How does an antibody hold a surface that is partly oily and partly charged? That was the problem posed by a site on a DNA-binding MarR family transcriptional regulator from Actinomycetes. Its helices offered nonpolar side chains to bury, but among and beside them lay polar groups, which give up their water at a cost unless they find new partners.

The target had this sequence: MSHPRHELDQVVHSPVRFSIMAALSPLDRAEFRMLRDTVEVSDSALSQHLTTLEQADYIIVTKAQKGRRTTTWVSLTPTGREAFRHHLQTLNRIAQQPAAGDAE

The starting binder was this antibody Fv: VH: QVQLVQSGAEVKKPGASVKVSCKGSGYIFIFSGIHWVRQAPGQRLEWIGEIIAIVGLTKYNQKFKGRVTLTVDISASTAYMELSSLRSEDTAVYYCARRDLYDPYFTQIWGQGTLVTVSS VL: DVVMTQSPLSLPVTPGEPASISCRSSQSLLFSDGKNWLNWYLQKPGQSPQLLIYGASNRASGVPDRFSGSGSGTDFTLKISRVEAEDVGVYYCMQAVQLPLTFGQGTKVEIK

Predicted starting complex, target first:
């Protein structure tokens, strides 16, 4: 039987991408700048991680007018929400693995 | 059972800081978002921020950013809210509330509340 | 910020009769997933808030059938079909569309 770690979603299992998805999880949407400041990365680093998440269909990126400027909004897709939830379940299974007995 | 037990009431002078603790009982502390919400006398509930225990990720209401710090001690299953540069307007009951990370909705279990009184 | 406006702010009721509380948001709480990011809480006298309704219409675990939520977009309603003495307290709506999370002013339900 394979260890649960082999079921980890490598798109989600990045410190930064996991943090992005965790930050979005209680929200309908968040501004780019809020995410950048929350996960403490540069604009370019955040953009690269968001591209990876978008290519996986885990987020939607939209442009919207906020006052006189255009803002970038980020939301989890239903697929992304399920991927995040599944990833948490996998982490929980890893954390709850009993110590191996002397099987031989 | 999952419970949140907060530290006791505090009386502070203007300019001081307060640190409120929120101890969770339960195996799943790291899969929690701990929200902090306050209620001044006769006022509506006001969201302060959230900390996500497994990554230490914080989100703050901008009204409080610069004065509030949220932290966790995972080994003690305890979240902390520290509010600095206290003013009389900060007199309120401060609540912690736990959100299960599996559930996208706000707060299912609330602490009992901690009265912080700021007076000269 | 998304502004949440409740009415009425005070609601005296006779036990056994229905009650209805309105919540309006300054912007739509409905997103592309078809869900409304709107919750209702009850704060009984001397207690911390408790979740009653999530996603506009779903009762939280342990909440009696006499509580129901409805509405979509910007206009939401909480109904109590038959008010009981234990239902007194302050009812709050809250939005989770975006930060900061914001609450309505509260509706105080009391026995007249």
């Amino acid at each position: 039987m394979s260890h649960p770690r082999h079921e980890l979603d490598q798109v989600v299992h990045s410190p930064v991408r996991f943090s992005i998805m965790a930050a979005l999880s209680p929200l309908d949407r968040a501004e780019f700048r809020m995410l950048r400041d929350t996960v403490e990365v540069s604009d370019s680093a955040l953009s690269q991680h968001l591209t990876t998440l978008e290519q996986a269909d885990y987020i939607i990126v939209t442009k919207a007018q906020k006052g006189r400027r255009t803002t970038t909004w980020v939301s989890l897709t239903p697929t992304g929400r399920e991927a995040f939830r599944h990833h948490l379940q996998t982490l929980n299974r890893i954390a709850q693995q009993p110590a191996a007995g002397d099987a031989e | 059972q999952v419970q949140l037990v907060q530290s006791g009431a505090e009386v502070k002078k203007p300019g001081a800081s307060v640190k409120v603790s929120c101890k969770g009982s339960g195996y799943i502390f790291i899969f929690s978002g701990i929200h902090w919400v306050r209620q001044a006398p006769g006022q509506r509930l006001e969201w302060i921020g959230e900390i996500i225990a497994i990554v230490g990720l914080t989100k703050y209401n901008q009204k409080f950013k610069g004065r509030v710090t949220l932290t966790v001690d995972i080994s003690a299953s305890t979240a902390y809210m520290e509010l600095s540069s206290l003013r009389s307007e900060d007199t309120a009951v401060y609540y912690c509330a736990r959100r299960d990370l599996y559930d996208p909705y706000f707060t299912q279990i609330w602490g009992q509340g901690t009265l912080v009184t700021v007076s000269s | 910020d998304v502004v949440m406006t409740q009415s009425p702010l005070s609601l005296p009721v006779t036990p056994g009769e229905p009650a209805s509380i309105s919540c309006r948001s300054s912007q739509s709480l409905l997103f592309s997933d078809g869900k409304n990011w709107l919750n209702w809480y009850l704060q009984k006298p001397g207690q911390s808030p408790q979740l009653l309704i999530y996603g506009a219409s779903n009762r939280a675990s342990g909440v009696p059938d006499r509580f129901s939520g409805s509405g979509s977009g910007t206009d939401f309603t909480l109904k109590i079909s038959r008010v009981e003495a234990e239902d007194v307290g302050v009812y709050y709506c809250m939005q989770a569309v975006q930060l900061p999370l914001t609450f309505g002013q509260g509706t105080k339900v009391e026995i007249k």

Residues were numbered sequentially along each chain, and every trial was compared with the best variant so far, the working design. All structures and binding effects were model predictions, and experiments might tell a different story.

## Trial 1: Histidine and glutamate

Heavy-chain p.Leu57His in CDR-H2 came together with light-chain p.Gln98Glu in CDR-L3. The starting antibody could not be placed reliably on the target, so none of its residues had known partners. The pair ranked lower. Placement stayed uncertain, and the cost of a more polar ring could not be separated from that of a new negative charge.

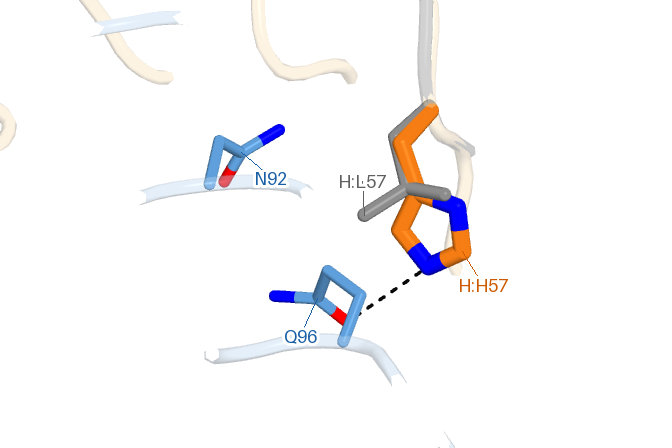
Heavy-chain p.Leu57His is shown with the old binder laid onto the new pose, the old side chain in gray, the new in orange, and target Asn92 and Gln96 in blue. Throughout, dashed lines are the polar contacts of just the one model drawn; the text counts only contacts that most of the models share.

## Trial 2: Leucine in CDR-L1

Light-chain p.Trp37Leu exchanged a broad aromatic ring, its contacts unknown, for a smaller branched side chain. This variant ranked below the working design. No dependable pose emerged, although the result suggested that being hydrophobic was not enough at this position.

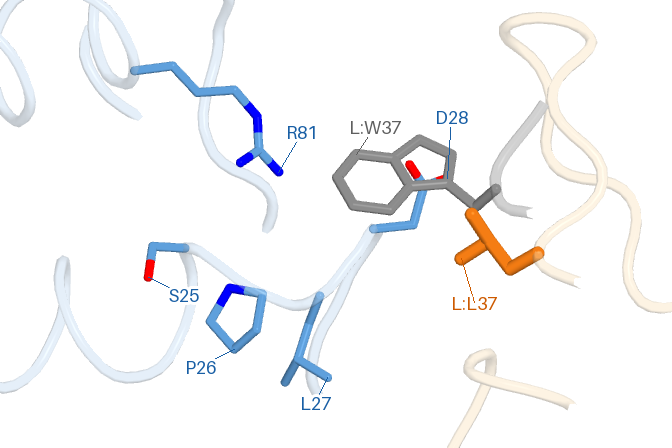
Light-chain p.Trp37Leu appears with target Ser25, Pro26, Leu27, Asp28 and Arg81.

## Trial 3: Tyrosine in CDR-L1

At the same position, light-chain p.Trp37Tyr supplied a smaller aromatic ring carrying a hydroxyl. The ranking fell. Aromatic character alone apparently did not replace tryptophan, but the complex was too uncertain to show why.

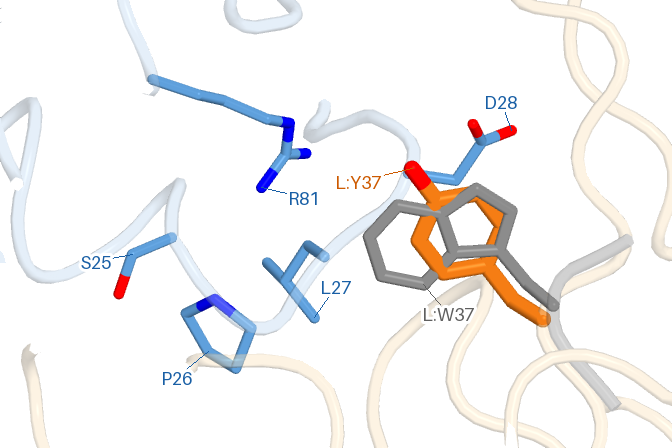
Light-chain p.Trp37Tyr is drawn beside target Ser25 through Asp28 and Arg81.

## Trial 4: Two polar side chains

Heavy-chain p.Leu57Glu/p.Tyr102Gln put an acid in CDR-H2 and an amide in CDR-H3, replacing residues with no established partners. Together they ranked lower, with the pose still unresolved. Both edits removed nonpolar surface, a plausible cost, though neither could be blamed individually.

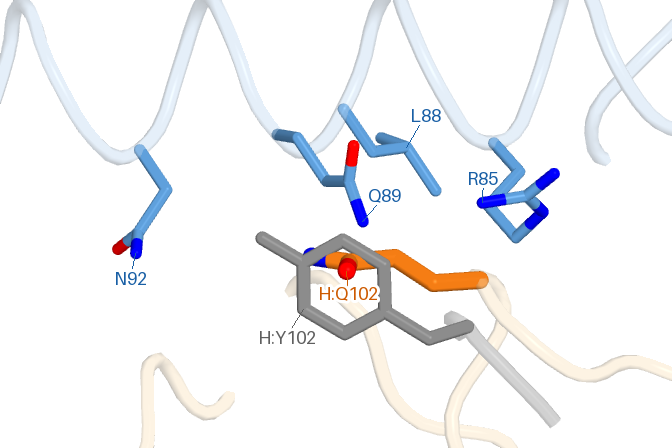
Heavy-chain p.Tyr102Gln is shown with target Arg85, Leu88, Gln89 and Asn92.

## Trial 5: Size and branching

Heavy-chain p.Ile54Ser/p.Leu101Ile made a CDR-H2 residue small and polar and moved a branch point in CDR-H3 closer to the backbone. The result ranked lower. Lost hydrophobic bulk or altered shape might have mattered, but there were no trustworthy contacts before or after.

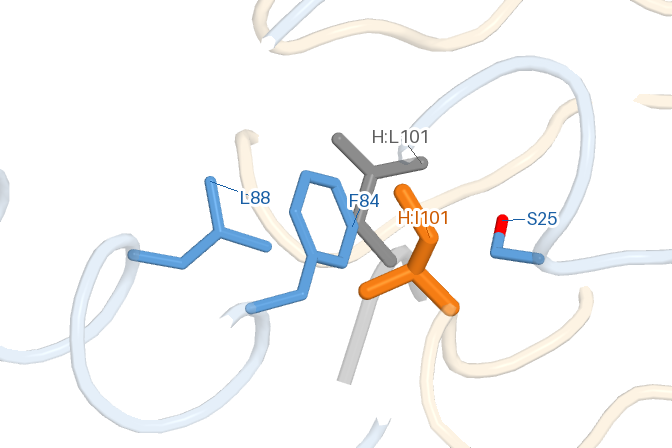
Heavy-chain p.Leu101Ile appears with target Ser25, Phe84 and Leu88.

## Trial 6: Aspartate in CDR-H2

Heavy-chain p.Val55Asp replaced a small hydrophobic residue, its neighbours undetermined, with an acid of similar size. It ranked lower than the working design. Aspartate is costly to strip of water, which offered a possible reason, though no reliable pose confirmed that it was buried.

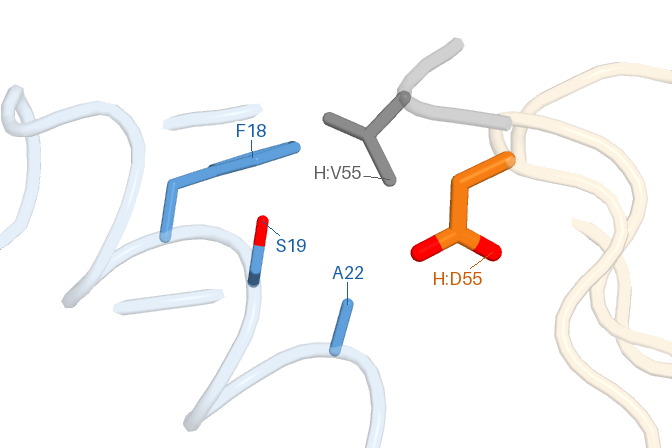
Heavy-chain p.Val55Asp is drawn with target Phe18, Ser19 and Ala22.

## Trial 7: A tyrosine in each chain

Heavy-chain p.Phe31Tyr added a hydroxyl in CDR-H1, alongside light-chain p.Trp37Tyr. Neither original ring had a defined partner. The combination ranked lower and left the placement in doubt. Because the light-chain edit had already lost ground alone, this said little about the heavy-chain hydroxyl.

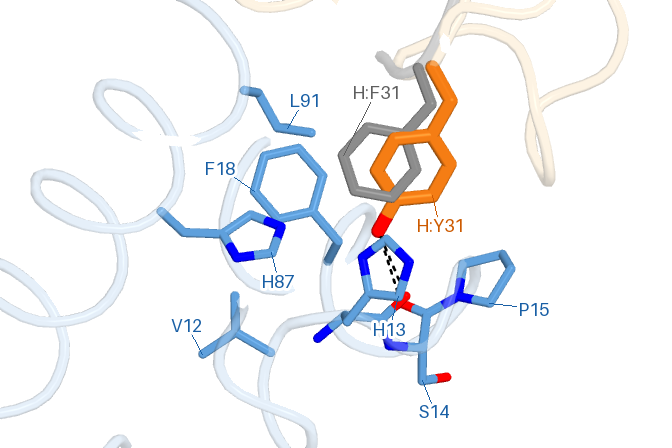
Heavy-chain p.Phe31Tyr is shown with the old binder laid onto the new pose, among target residues including His13, Pro15, Phe18, His87 and Leu91.

## Trial 8: Two light-chain loops

Light-chain p.Trp37Tyr/p.Val97Leu joined the same tyrosine to a longer aliphatic side chain in CDR-L3. Again the variant ranked lower. Contacts could not be assigned in either structure, and all that followed was that leucine had not made up for the tyrosine.

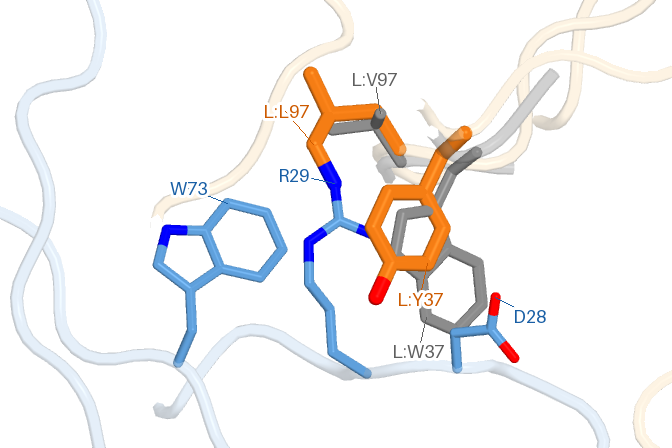
Light-chain p.Trp37Tyr/p.Val97Leu appears with target Asp28, Arg29 and Trp73, with the old binder laid onto the new pose.

## Trial 9: Two heavy-chain loops

Heavy-chain p.Thr58His/p.Leu101Ile introduced a ring in CDR-H2 and reshaped the CDR-H3 leucine, at positions whose partners were unknown. A lower ranking followed, with no settled pose to explain it. The isoleucine had now appeared in two losing pairs, but never alone.

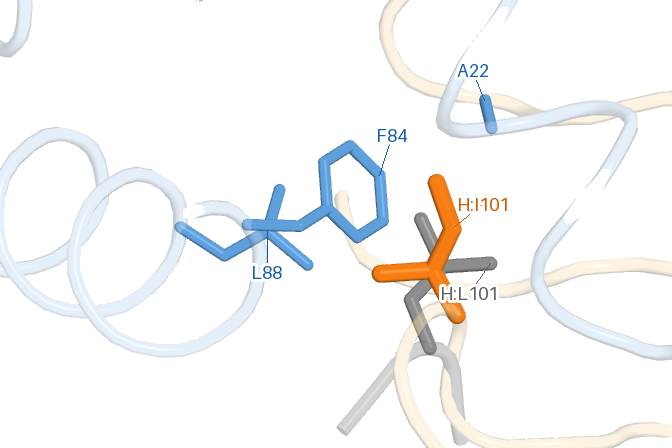
Heavy-chain p.Leu101Ile is drawn with target Ala22, Phe84 and Leu88.

## Trial 10: Arginine in CDR-L1

Light-chain p.Trp37Arg replaced the still unplaced tryptophan with a long, positively charged side chain. The two ranked about the same, and the start remained the working design. Arginine's reach and flat end may have imitated tryptophan better than leucine or tyrosine had, but the pose was too doubtful to tell.

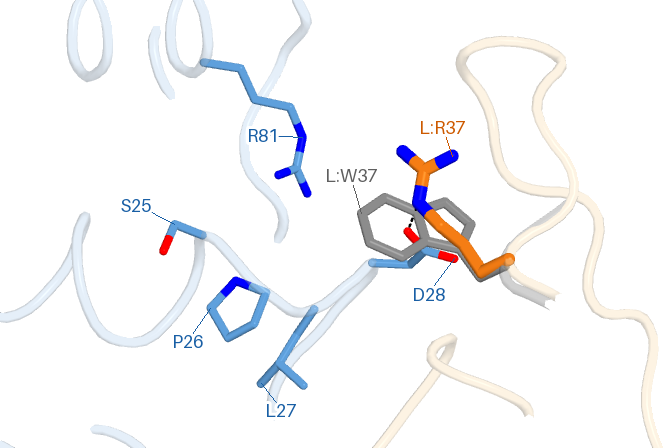
Light-chain p.Trp37Arg is shown beside target Ser25 through Asp28 and Arg81.

## Trial 11: Glutamine in CDR-L3

Light-chain p.Ala96Gln extended a methyl group with no known partner into a longer side chain ending in an amide. This variant ranked far higher and became the working design.

The antibody now had a well-defined predicted pose. Light-chain Gln96 lay against target Pro26 and hydrogen-bonded to its backbone. Proline has no backbone NH, but its carbonyl can accept a hydrogen bond, which glutamine's side chain can donate and alanine's cannot. That directional contact probably helped fix the antibody against the target loop.

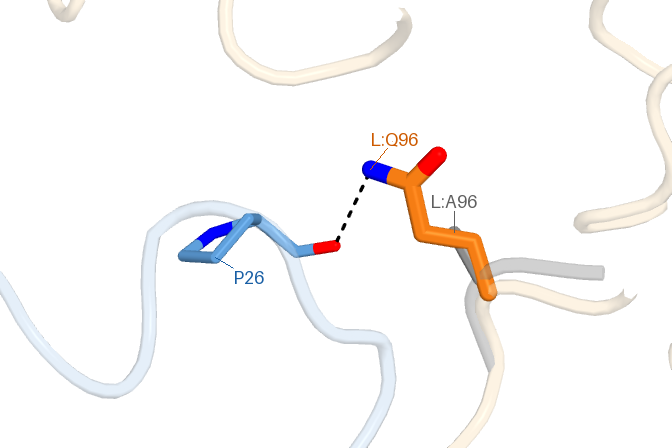
Light-chain p.Ala96Gln appears with target Pro26.

## Trial 12: Rings and amides

Heavy-chain p.Tyr102Gln was paired with light-chain p.Gln98Trp. The heavy-chain tyrosine had rested against target Leu88 and Gln89, hydrogen-bonding to the Leu88 backbone and, through its own backbone, to target Arg85. The light-chain glutamine had hydrogen-bonded to target Arg29 and leaned on target Trp73.

The pair ranked far lower and was dropped. The defined pose disappeared with it. Removing a ring from the helix while putting a bulky one in place of a polar contact may have disturbed two parts of the interface at once, though each edit's share was unknown.

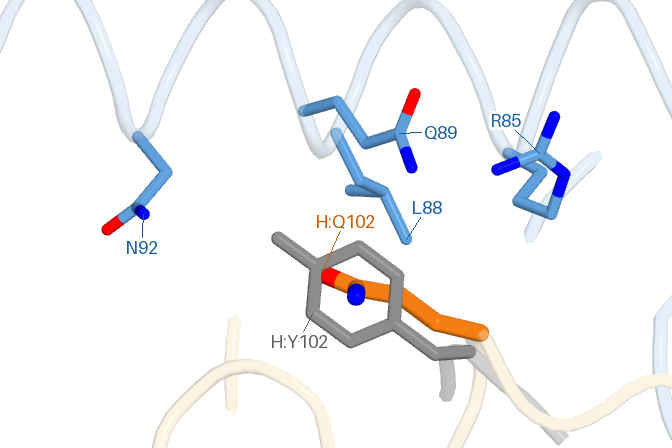
Heavy-chain p.Tyr102Gln is drawn with target Arg85, Leu88, Gln89 and Asn92.

## Trial 13: Asparagine in CDR-H2

Heavy-chain p.Thr58Asn changed a residue that had only grazed target Thr38. The ranking was essentially unchanged, so threonine stayed. Asparagine made the same glancing contact, and elsewhere light-chain Gln98 settled against target Arg29. Such a marginal position seemed to accept either small polar side chain.

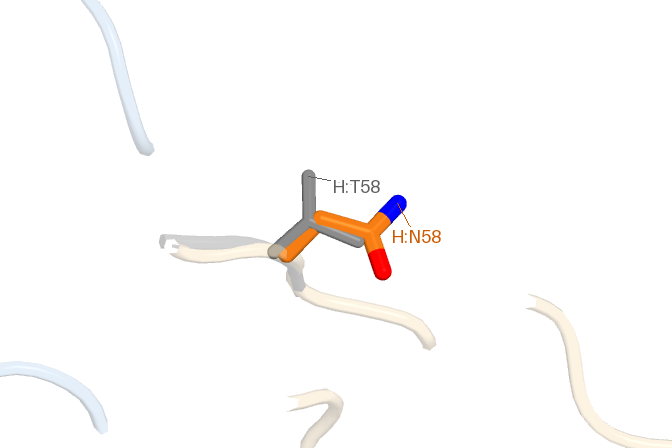
Heavy-chain p.Thr58Asn is shown with no target residue close enough to be drawn.

## Trial 14: Tryptophan in CDR-L3

Light-chain p.Leu99Trp enlarged a side chain that had been in contact with target Leu27 and Met34. It ranked higher and was carried forward.

Tryptophan kept both partners and also reached target Ala23, Ala30 and Thr38, spanning the loop and the helices on either side. Elsewhere, heavy-chain Lys59 lost its hydrogen bond to the backbone of target Ala23. The likely reading was that covering more of this largely nonpolar patch outweighed the lost bond.

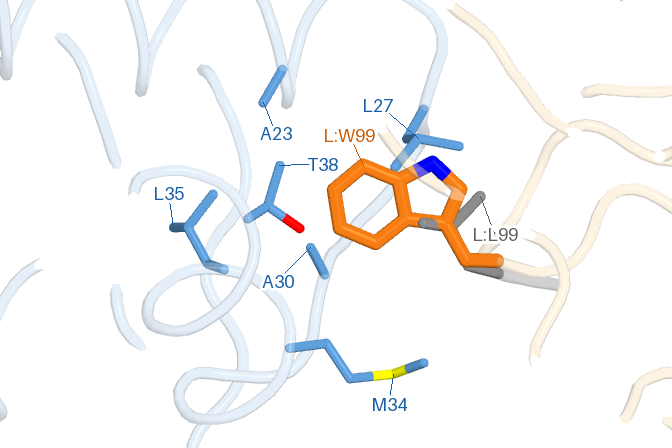
Light-chain p.Leu99Trp appears among target Ala23, Leu27, Ala30, Met34, Leu35 and Thr38.

## Trial 15: The first loop of each chain

Heavy-chain p.Ile30Leu in CDR-H1 accompanied light-chain p.Phe31Gly in CDR-L1. The isoleucine had made no lasting contact with the target, whereas the phenylalanine had lain against target Asp28 and Ser75. The pair ranked higher, and both edits entered the working design.

Heavy-chain Leu30 likewise found no steady partner, and light-chain Gly31 only brushed target Asp28. Next door, however, the backbone of light-chain Ser32 gained a hydrogen bond to that aspartate, while light-chain Asp33 came close to it, a potentially repulsive pairing. Removing the ring may have let the loop approach more closely and use its backbone, although neither edit was tested alone.

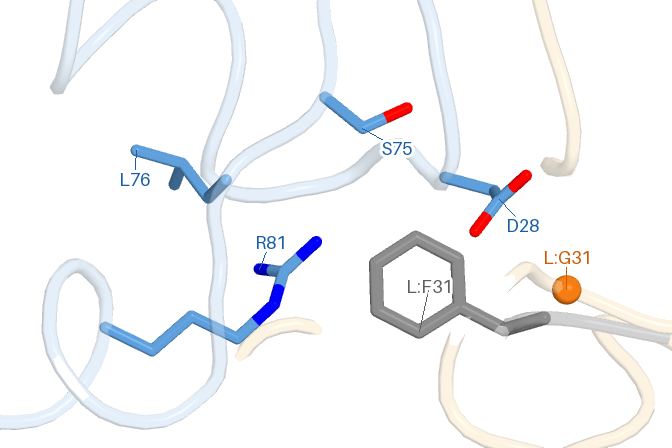
Light-chain p.Phe31Gly is drawn with target Asp28, Ser75, Leu76 and Arg81.

## Trial 16: Glycine and arginine

Heavy-chain p.Phe31Gly came with light-chain p.Trp37Arg. This phenylalanine, in CDR-H1, had covered target Leu88, Leu91 and Asn92, and the tryptophan had stretched across target Pro26, Leu27, Asp28 and Arg81. The variant ranked lower, so both rings were retained.

Heavy-chain Gly31 had no persistent contact. Light-chain Arg37 still touched target Asp28, but it gave up the nonpolar loop contacts and sat near the like charge of target Arg81. Either change could have hurt. Arginine's earlier neutral result had come without a defined pose, so it need not have applied here.

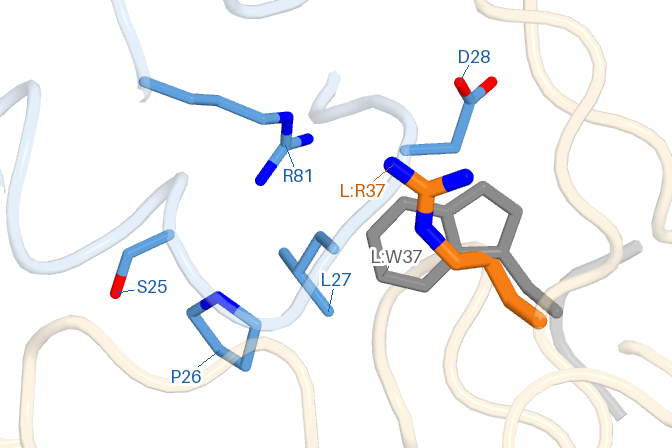
Light-chain p.Trp37Arg is shown with target Ser25, Pro26, Leu27, Asp28 and Arg81.

## Trial 17: Asparagine in CDR-L1

Light-chain p.Ser32Asn altered the residue whose backbone had hydrogen-bonded to target Asp28. It ranked about level with the working design and was not kept. Asparagine preserved that bond and added one from its side chain to the same aspartate. The extra bond may simply have replaced bonds to water, leaving little net gain.

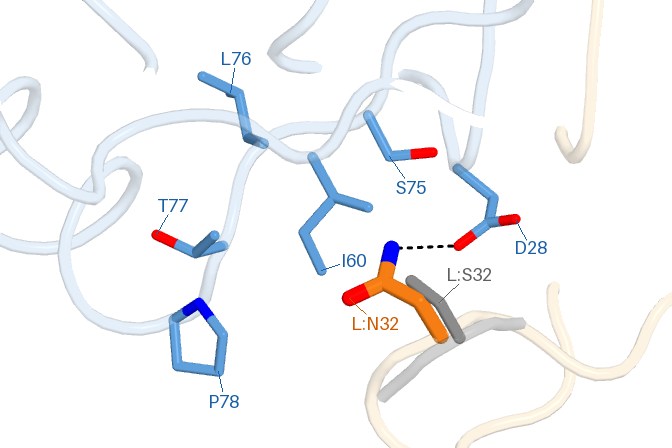
Light-chain p.Ser32Asn appears with target Asp28, Ile60 and Ser75 through Pro78.

## The interface as a whole

The best design overall carried heavy-chain p.Ile30Leu and light-chain p.Phe31Gly/p.Ala96Gln/p.Leu99Trp. It ranked far higher than the start, and its interface was predicted with confidence.

Its sequence was: VH: QVQLVQSGAEVKKPGASVKVSCKGSGYIFLFSGIHWVRQAPGQRLEWIGEIIAIVGLTKYNQKFKGRVTLTVDISASTAYMELSSLRSEDTAVYYCARRDLYDPYFTQIWGQGTLVTVSS VL: DVVMTQSPLSLPVTPGEPASISCRSSQSLLGSDGKNWLNWYLQKPGQSPQLLIYGASNRASGVPDRFSGSGSGTDFTLKISRVEAEDVGVYYCMQQVQWPLTFGQGTKVEIK

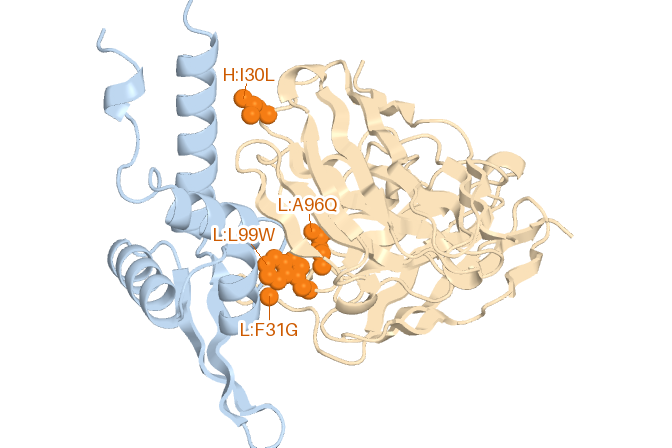
The whole final complex is shown with the target in pale blue, the binder in pale orange, and the side chains that differ from the start as orange spheres.

Around the target loop from Pro26 to Ala30, the predictions favored hydrogen bonds flanked by broad rings. The clearest evidence, from single edits, supported glutamine at light-chain position 96, reaching the target Pro26 backbone, and tryptophan at light-chain position 99, covering the patch around target Leu27 and Met34. Light-chain Trp37 lay across the loop, light-chain Gln98 bonded to target Arg29, and the backbone of light-chain Val97 paired with that of target Asp28 and Arg29. Glycine at light-chain position 31 appeared to leave room for a further backbone bond, though that evidence came from a paired edit.

On the helices, the favored design used hydrophobic and aromatic side chains. Heavy-chain Phe31, Leu101 and Tyr102 gathered around target Leu88. Heavy-chain Ile54 and Val55 met target Phe18, heavy-chain Ile52 met target Ala22, and heavy-chain Leu57 reached target Ser19, Ala23, Thr38 and Val39. Heavy-chain Arg99 added a hydrogen bond to target Ser25.

The predictions argued against an acid at heavy-chain position 55 and against leucine or tyrosine at light-chain position 37. Less directly, through paired edits, they disfavored making the heavy-chain contact residues smaller or more polar, putting a bulky ring at light-chain position 98, and bringing a positive charge near target Arg81. What they favored was a binder that kept the helices covered with nonpolar side chains while offering the loop backbone well-placed hydrogen bonds.